# A helical minibinder for an REase AHJR-like protein

The target is an REase AHJR-like domain-containing protein from Burkholderiales, possibly represented here by a single domain. Its binding site combines glutamate-bearing helices with loops that expose their backbone to hydrogen bonding.

Target sequence: MNTPSNRTEYDAQVQQLKKKFESDGYEVIIDPQSPELPFELPDYSPDLVVKKPDGGGFIVEVKTTHTRTSAERYQSIANIVRQNHGWRFLLVTIDDLNIPAFAENIIGWDELEEKLKTTRSLIDSNHAEAAVLYLWSIFEAAMRKLAITEAMPIERLPAVKMLNQLYTVGYISVDEFSTVKTFLNMRNGITHGFGTSPDGPLLESFFRIVSALIAEWKVYSSEPSLDASC

Starting binder, 80 residues: SRKALKKLQLIVKIALKKLRKAFMKANVKYDDLEEKEEDGEFTDEDEIKMEYYKNKKQALQKKIAATRPIFRAVIALLKQ

Structure prediction before any mutation:
């Protein structure tokens, strides 16, 4: 439910998104009507349609930070959009200021695994603070990659919200989630200057979790099943 | 055999996808009832439905949690 101030922020965000996409060469339609939609979207009206010059683009929903609507409500629409080649569904919050071109620049699983090797090197060279920060960035990117792979419209949400959503639907176990939360507290203490020292065993434990999750999650990206009834 | 493991990996992957889809549907229905409860139009029948979906979500989470170790084991065996 939006308040009057949220509607003003909503309108400002929509115009800012339009300008950013247009500066990257996209055609943007605000509040598109049925004939302006690139394909049928049953019982749903997006906030923006963003068209690439060579075909495809984005169906965009803009949310306020105060809305109760969960990303799961958009899963059905995200799946429909995904079936249209070159099209993706984006769920964007009004606070998202890092929109330039990043929707197309998604890191690959192989690059994430390469970054894990770098993390191991940092740990082994006693650069524990750097390893903590780098490993968290790898985990955050892995969550974003999984969300896109599974057509979950959460890749633009803050990392903690992505984490909670992936835990809720069972991509992350209760034991893994507990370790991730403990690691995040340590990382935040280091980042915010609270004098927190890196915990070596926790760093090793989280490294093992991130490595195992990436190995599992990349399999979800594999070719469709035998019953790929599309 | 390696063929059997790849087939099992695919079967478990599909099973996990179906379980997660069912969970997300139940979660949306539960959230809708929570919102109705806050809005003050909540009936005794709505309370029964809300408990049903709460229990369904929990059962699906348990099935997902029981299935993921099988998936990881198959992934590990295929890497050997």
């Amino acid at each position: 439910m939006n308040t009057p101030s949220n509607r003003t922020e909503y309108d400002a965000q929509v115009q800012q998104l339009k300008k950013k996409f247009e500066s990257d060469g996209y055609e943007v339609i605000i509040d598109p009507q049925s004939p302006e939609l690139p394909f049928e979207l049953p019982d749903y009206s997006p906030d923006l349609v963003v068209k690439k010059p060579d075909g495809g683009g984005f169906i965009v929903e803009v949310k306020t930070t105060h809305t109760r609507t969960s990303a799961e409500r958009y899963q059905s629409i995200a799946n429909i959009v995904r079936q249209n080649h070159g099209w993706r569904f984006l769920l964007v919050t009004i606070d998202d200021l890092n929109i330039p071109a990043f929707a197309e620049n998604i890191i690959g699983w192989d690059e994430l695994e390469e970054k894990l090797k770098t993390t191991r090197s940092l740990i082994d060279s006693n650069h524990a603070e750097a390893a903590v920060l780098y490993l968290w960035s790898i985990f955050e990117a892995a969550m974003r990659k999984l969300a896109i792979t599974e057509a979950m419209p959460i890749e633009r949400l803050p990392a903690v919200k992505m984490l909670n959503q992936l835990y809720t639907v069972g991509y992350i176990s209760v034991d893994e989630f507990s370790t991730v939360k403990t690691f995040l507290n340590m990382r935040n203490g280091i980042t915010h200057g609270f004098g927190t020292s890196p915990d070596g065993p926790l760093l090793e434990s989280f490294f093992r979790i991130v490595s195992a999750l990436i190995a599992e999650w990349k399999v979800y990206s594999s070719e469709p099943s035998l019953d790929a009834s599309c | 055999s390696r063929k059997a493991l790849k087939k099992l990996q695919l079967i478990v992957k599909i099973a996990l996808k179906k379980l997660r889809k069912a969970f997300m549907k139940a979660n949306v229905k539960y959230d809708d009832l929570e919102e109705k409860e806050e809005d003050g139009e909540f009936t005794d029948e709505d309370e029964i439905k809300m408990e049903y979906y709460k229990n369904k979500k929990q059962a699906l989470q348990k099935k997902i949690a029981a299935t993921r170790p099988i998936f990881r084991a198959v992934i590990a065996l295929l890497k050997q």

Binder helix 1 runs from target Val219 and Tyr220, past the Thr168–Tyr171 segment, to Glu72 and Arg73. Helix 2 meets the same middle segment, along with target Glu176, Glu216 and Val219. All structures and binding effects here are computed, and none is measured. Each step changes the reference, meaning the best binder so far.

## Around target Tyr171, Glu216 and Tyr220

Step 1 combines p.Arg68Gln and p.Ile75Val on helix 2, and predicted binding is greatly reduced. In the reference, Arg68 forms salt bridges with target Glu176 and Glu216 and hydrogen-bonds to the Tyr171 backbone, while binder Ile75 rests on target Glu216 and Val219. The variant cannot be placed reliably on the target. Removing a positive charge from this acidic patch is a plausible cause, although neither change is isolated.

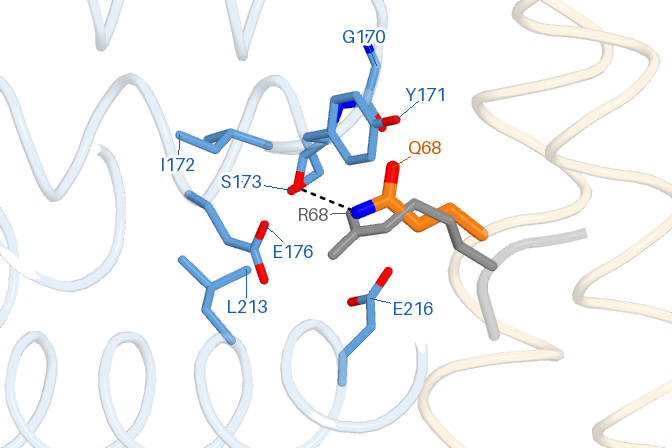
The p.Arg68Gln change near target Tyr171, Glu176 and Glu216, with the old side chain in gray, the new one in orange and target residues in blue. Throughout, dashed lines are the polar contacts of just the one model drawn; the text follows the consensus of the predictions, so the two can differ.

Step 2 introduces p.Leu16Met on helix 1 with p.Ile64Met and p.Arg68Lys on helix 2, and is expected to reduce affinity sharply. Lys68 keeps the links to target Glu216 and Tyr171 but loses Glu176. Met16 only grazes the target, Met64 adds contact with target Val169, and binder Arg20 loses its hydrogen bond to the target Gly170 backbone. Lysine may lack the span of arginine's branched head, though the methionines could share the blame.

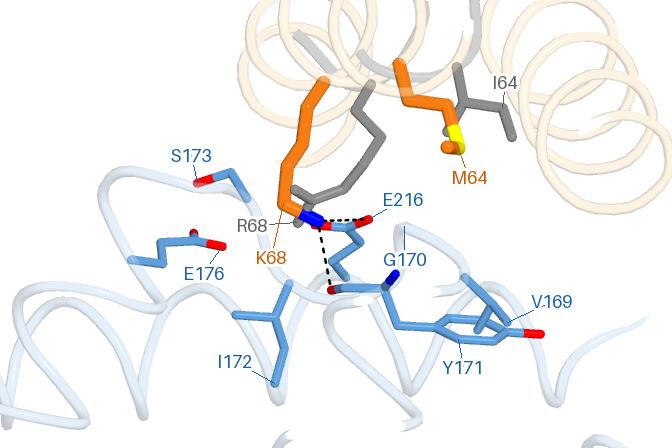
The p.Arg68Lys and p.Ile64Met changes beside target Val169, Gly170, Glu176 and Glu216.

In step 3, p.Phe71Leu on helix 2 is predicted to be beneficial. Phenylalanine lies against target Glu216, Val219 and Tyr220. Leucine gives up Val219, while binder Arg72 gains contact with target Ala212. The smaller, aliphatic side chain may let the helix settle more comfortably. This design becomes the reference.

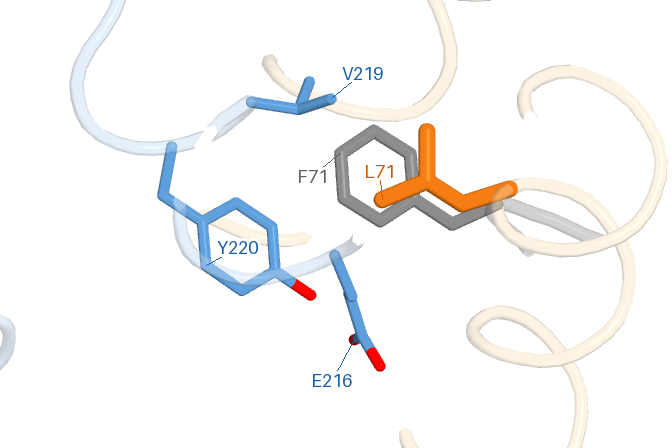
The p.Phe71Leu change among target Glu216, Val219 and Tyr220.

Step 4 makes p.Leu16Phe on helix 1, and predicted binding is reduced. Leucine touches target Tyr220, and the new ring also reaches Tyr171. However, binder Arg20 trades its hydrogen bonds to target Gly170 and Tyr220 for bonding to Tyr171, and binder Arg68 loses its hold on that residue's backbone. The added bulk appears to disturb the neighbouring polar network.

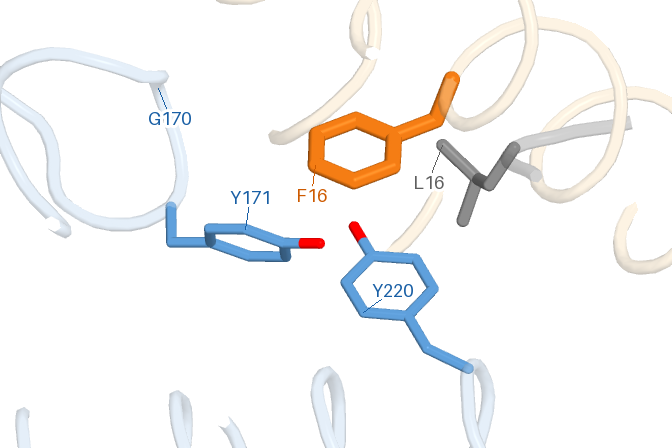
The p.Leu16Phe change near target Gly170, Tyr171 and Tyr220.

Step 5 pairs p.Val28Met on helix 1 with the reversion p.Leu71Phe, a combination predicted to be deleterious. Binder position 28 shifts its contact from target Glu72 to Ser70, and Phe71 regains target Val219. This agrees with the preference for leucine in step 3, but Met28 may also contribute.

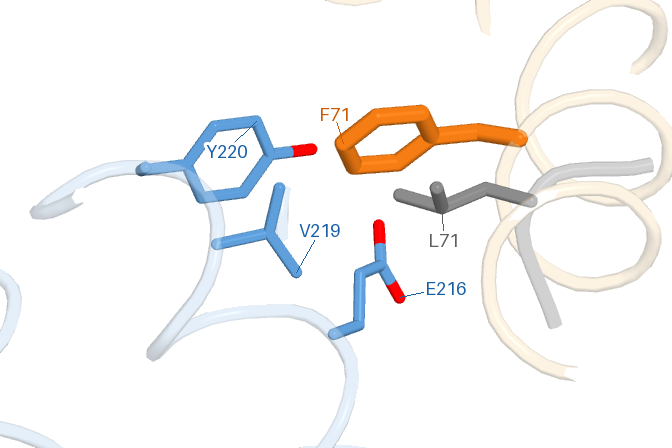
The p.Leu71Phe change against target Glu216, Val219 and Tyr220.

Step 6, p.Arg72Ala on helix 2, is expected to reduce affinity. Arginine forms salt bridges with target Glu176 and Glu216 and leans on Ala212, whereas alanine makes no lasting contact. Those interactions probably help, but truncation removes charge and bulk together, leaving open which matters.

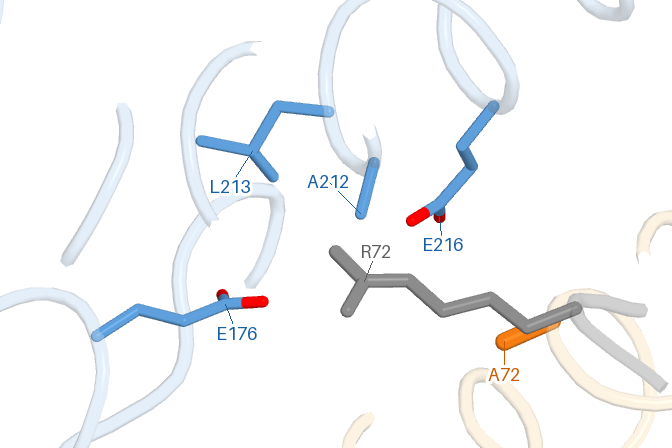
The p.Arg72Ala change opposite target Glu176, Ala212 and Glu216.

With p.Arg20Ile on helix 1 and p.Glu47Ala and p.Arg72Ile on helix 2, predicted binding is reduced in step 7. Ile20 still touches target Tyr171 but cannot reproduce arginine's hydrogen bonds to Gly170 and Tyr220. Binder Ile72 merely brushes target Glu216, and binder position 47 stays off the interface. Elsewhere, binder Lys17 gains a salt bridge to target Glu150, while binder Met24 loses target Gln75 and binder Arg68 loses its backbone hydrogen bond. The cost cannot be assigned to any single change.

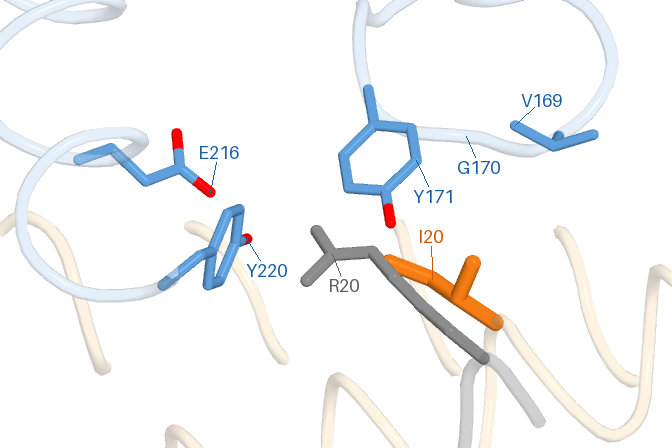
The p.Arg20Ile change near target Gly170, Tyr171 and Tyr220.

## Along the target's C-terminal stretch and the Gly170 loop

Step 8 places p.Lys13Arg, p.Ile14Met and p.Val28Arg on helix 1 and is predicted to be deleterious. Arg13 keeps a hydrogen bond to the target backbone at Ser222 but not at Val219, and Met14 loses isoleucine's contact with target Leu226. Arg28 still touches target Glu72, yet the salt bridge from binder Asp32 to target Arg73 disappears. A long cationic side chain may disrupt that pair, though any of these losses could matter.

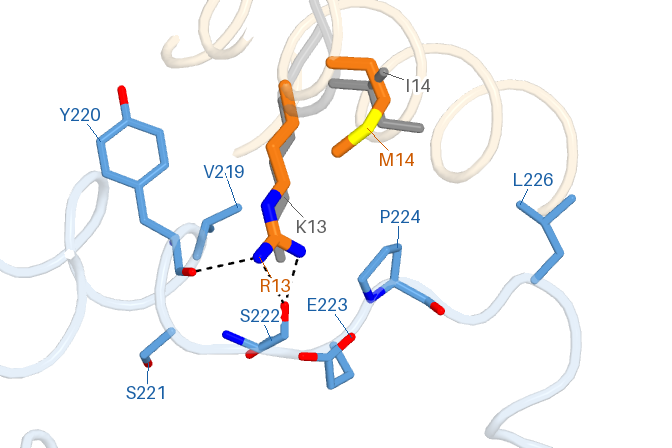
The p.Lys13Arg and p.Ile14Met changes alongside target Val219, Tyr220, Ser222 and Leu226.

In step 9, p.Ile75Thr on helix 2 leaves predicted binding essentially unchanged. Isoleucine covers target Ala215, Glu216 and Val219, while threonine retains only Val219. Other contacts rearrange, with binder Lys7 reaching target Leu226 and binder Lys13 leaving target Tyr220. The position seems to tolerate a smaller, polar residue, but the reference keeps isoleucine.

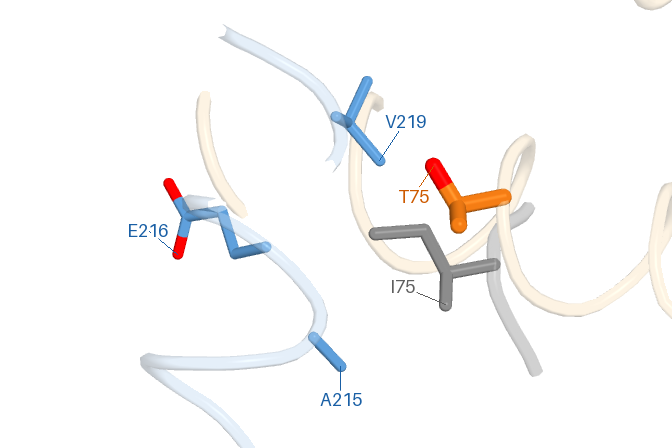
The p.Ile75Thr change beside target Ala215, Glu216 and Val219.

Step 10 brings together p.Leu10Asn, p.Arg20Ile and p.Met24Ile on helix 1, and is predicted to be about neutral. Asn10 lets go of target Pro224 and Leu226, and Ile20 lies on target Val169 and Tyr171 without arginine's hydrogen bonds. Ile24 keeps target Gln75 and Val169 and exchanges Met152 for Glu72. Binder Lys17 gains a salt bridge to target Glu150 and a hydrogen bond to the Tyr220 backbone, which may offset the losses. Arg20 thus looks replaceable in this setting, but nothing is carried forward.

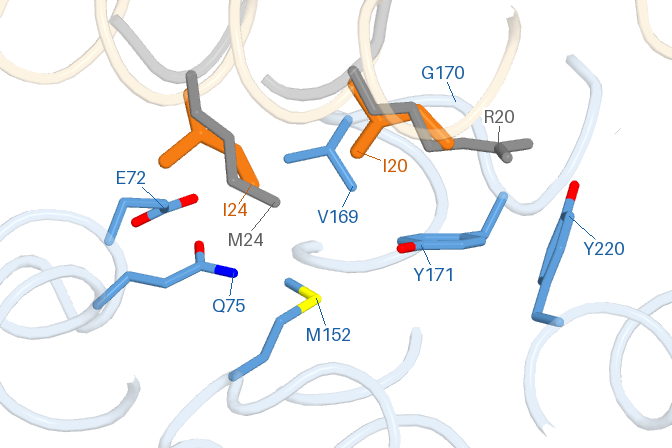
The p.Arg20Ile and p.Met24Ile changes near target Glu72, Gln75, Val169 and Tyr171.

Step 11 combines p.Ile64Lys and p.Ile75Phe on helix 2 and is expected to reduce affinity greatly. In the reference, Ile64 sits on target Gly170 and Ile75 on the target helix bearing Glu216. No dependable bound arrangement emerges for the variant, so its contacts cannot explain the result. Either a charge against the loop or a large ring against the helix might fit poorly.

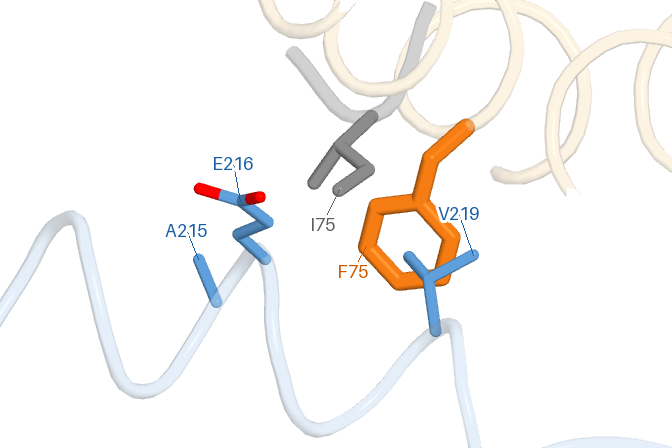
The p.Ile75Phe change with target Ala215, Glu216 and Val219.

Step 12 makes p.Ile64Thr alone, and predicted binding is roughly unchanged. Threonine rests on target Gly170 just as isoleucine does. Both branch at the beta carbon, which may suffice to cover the backbone that glycine leaves exposed. The step 3 design remains the reference.

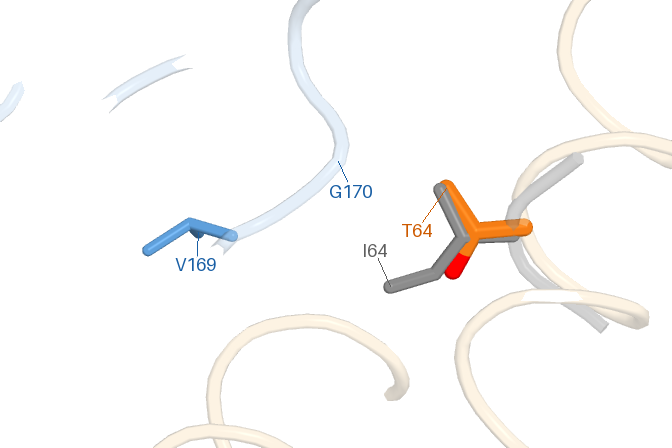
The p.Ile64Thr change next to target Val169 and Gly170.

## The target's Glu72–Asn79 helix and the acidic patch

Step 13 joins p.Lys21Asp on helix 1 with p.Arg72Ile on helix 2, and is expected to enhance affinity. Where lysine has no stable partner, Asp21 hydrogen-bonds to target Asn79. Binder Lys17 now bonds to target Asn79 and the Glu150 backbone, and binder Asn27 meets target Glu72. Meanwhile, Ile72 gives up arginine's salt bridges and binder Leu16 slips off target Tyr220. An acid one turn from Lys17 may help orient it and outweigh these losses, but Asp21 is not tested alone. Both changes enter the reference.

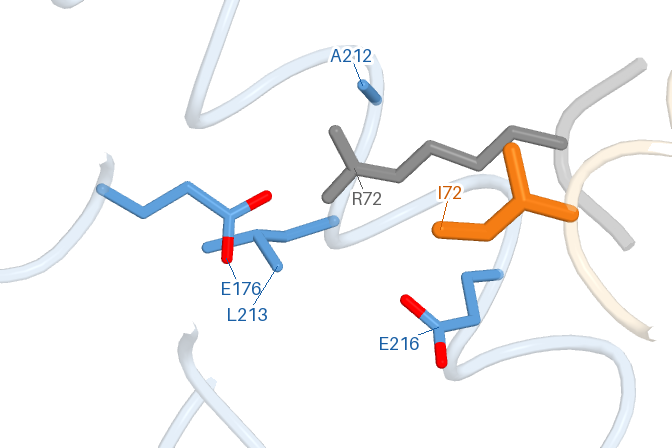
The p.Arg72Ile change opposite target Glu176, Ala212 and Glu216.

In step 14, with p.Leu10Arg and p.Met24Ile on helix 1 and p.Pro69Ala on helix 2, predicted binding is improved. The contacts do not explain why: binder position 10 still touches target Pro224, position 24 still meets target Glu72, Gln75 and Val169, and position 69 has no persistent partner. Replacing proline restores a backbone amide hydrogen and could steady helix 2, though that effect is not isolated. All three changes are carried forward.

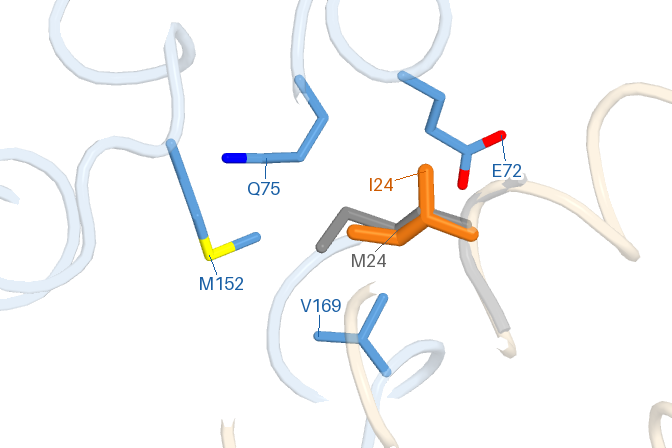
The p.Met24Ile change among target Glu72, Gln75, Met152 and Val169.

Step 15, p.Val28Lys on helix 1, is predicted to be strongly deleterious. Valine nestles against target Glu72 and Arg73, whereas lysine only skims Arg73. Binder Asn27 loses target Glu72, and binder Asp32 loses its salt bridge to target Arg73, as in step 8. Despite the nearby glutamate, this spot seems to suit compact nonpolar packing, perhaps because a positive charge repels the target arginine.

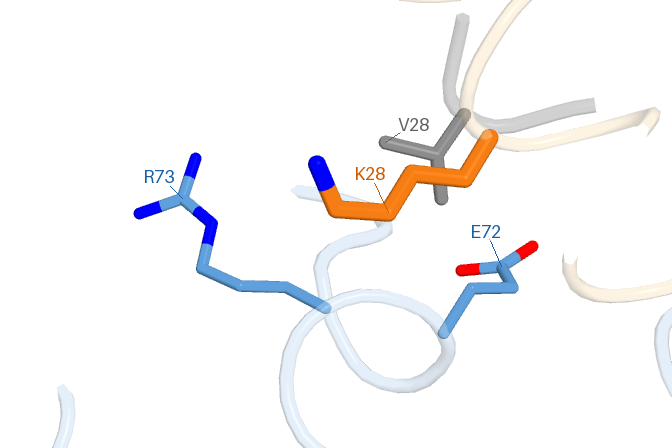
The p.Val28Lys change beside target Glu72 and Arg73.

Step 16 makes p.Ile24Lys and p.Lys25Arg on helix 1, and predicted binding is greatly reduced. Lys24 keeps target Glu72 and Val169 but loses Gln75, while position 25 is marginal before and after. Along the helix, binder Arg10, Lys13 and Lys17 lose their links to target Pro224, Ser222 and Asn79, respectively. A charge in the packed position 24 may displace the helix, although Arg25 could contribute. Neither change is kept.

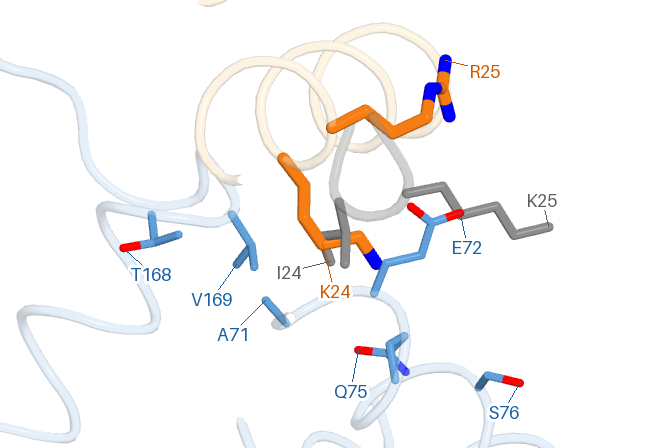
The p.Ile24Lys and p.Lys25Arg changes near target Glu72, Gln75, Ser76 and Val169.

## The whole interface

The best design is that of step 14, whose predicted binding is greatly improved over the start and whose interface is confidently modelled. It carries p.Leu10Arg, p.Lys21Asp, p.Met24Ile, p.Pro69Ala, p.Phe71Leu and p.Arg72Ile.

Final binder: SRKALKKLQRIVKIALKKLRDAFIKANVKYDDLEEKEEDGEFTDEDEIKMEYYKNKKQALQKKIAATRAILIAVIALLKQ

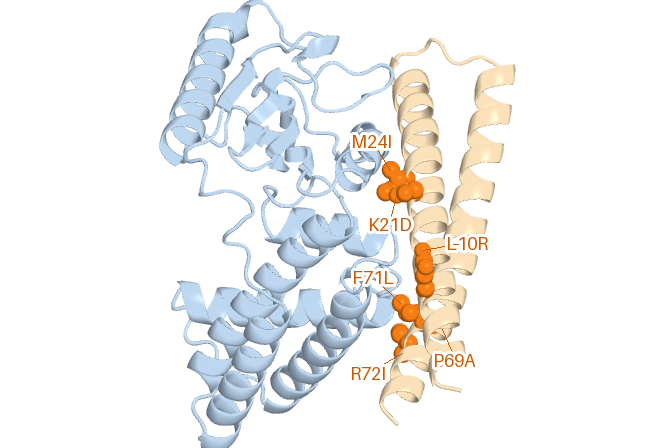
The final complex, with the target in pale blue, the binder in pale orange and side chains that differ from the start as orange spheres.

On helix 2, the predictions favor arginine at 68, spanning target Glu176, Glu216 and the Tyr171 backbone, and leucine at 71 against target Tyr220. Binder positions 64 and 75 each accept isoleucine or threonine. At binder position 72, alanine is costly, but isoleucine is accommodated alongside Asp21.

On helix 1, they favor compact nonpolar side chains at 16, 24 and 28, surrounded by polar links: Lys13 and Arg20 to the target backbone, Lys17 and Asp21 to target Asn79, and Asp32 to target Arg73. Arg10, Ile24 and helix 2's Ala69 are supported only as a group.

The predictions argue most directly against phenylalanine at binder positions 16 and 71 and lysine at 28. Evidence from combined changes also discourages replacing Arg68, placing lysine at 24 or 64, and placing phenylalanine at 75.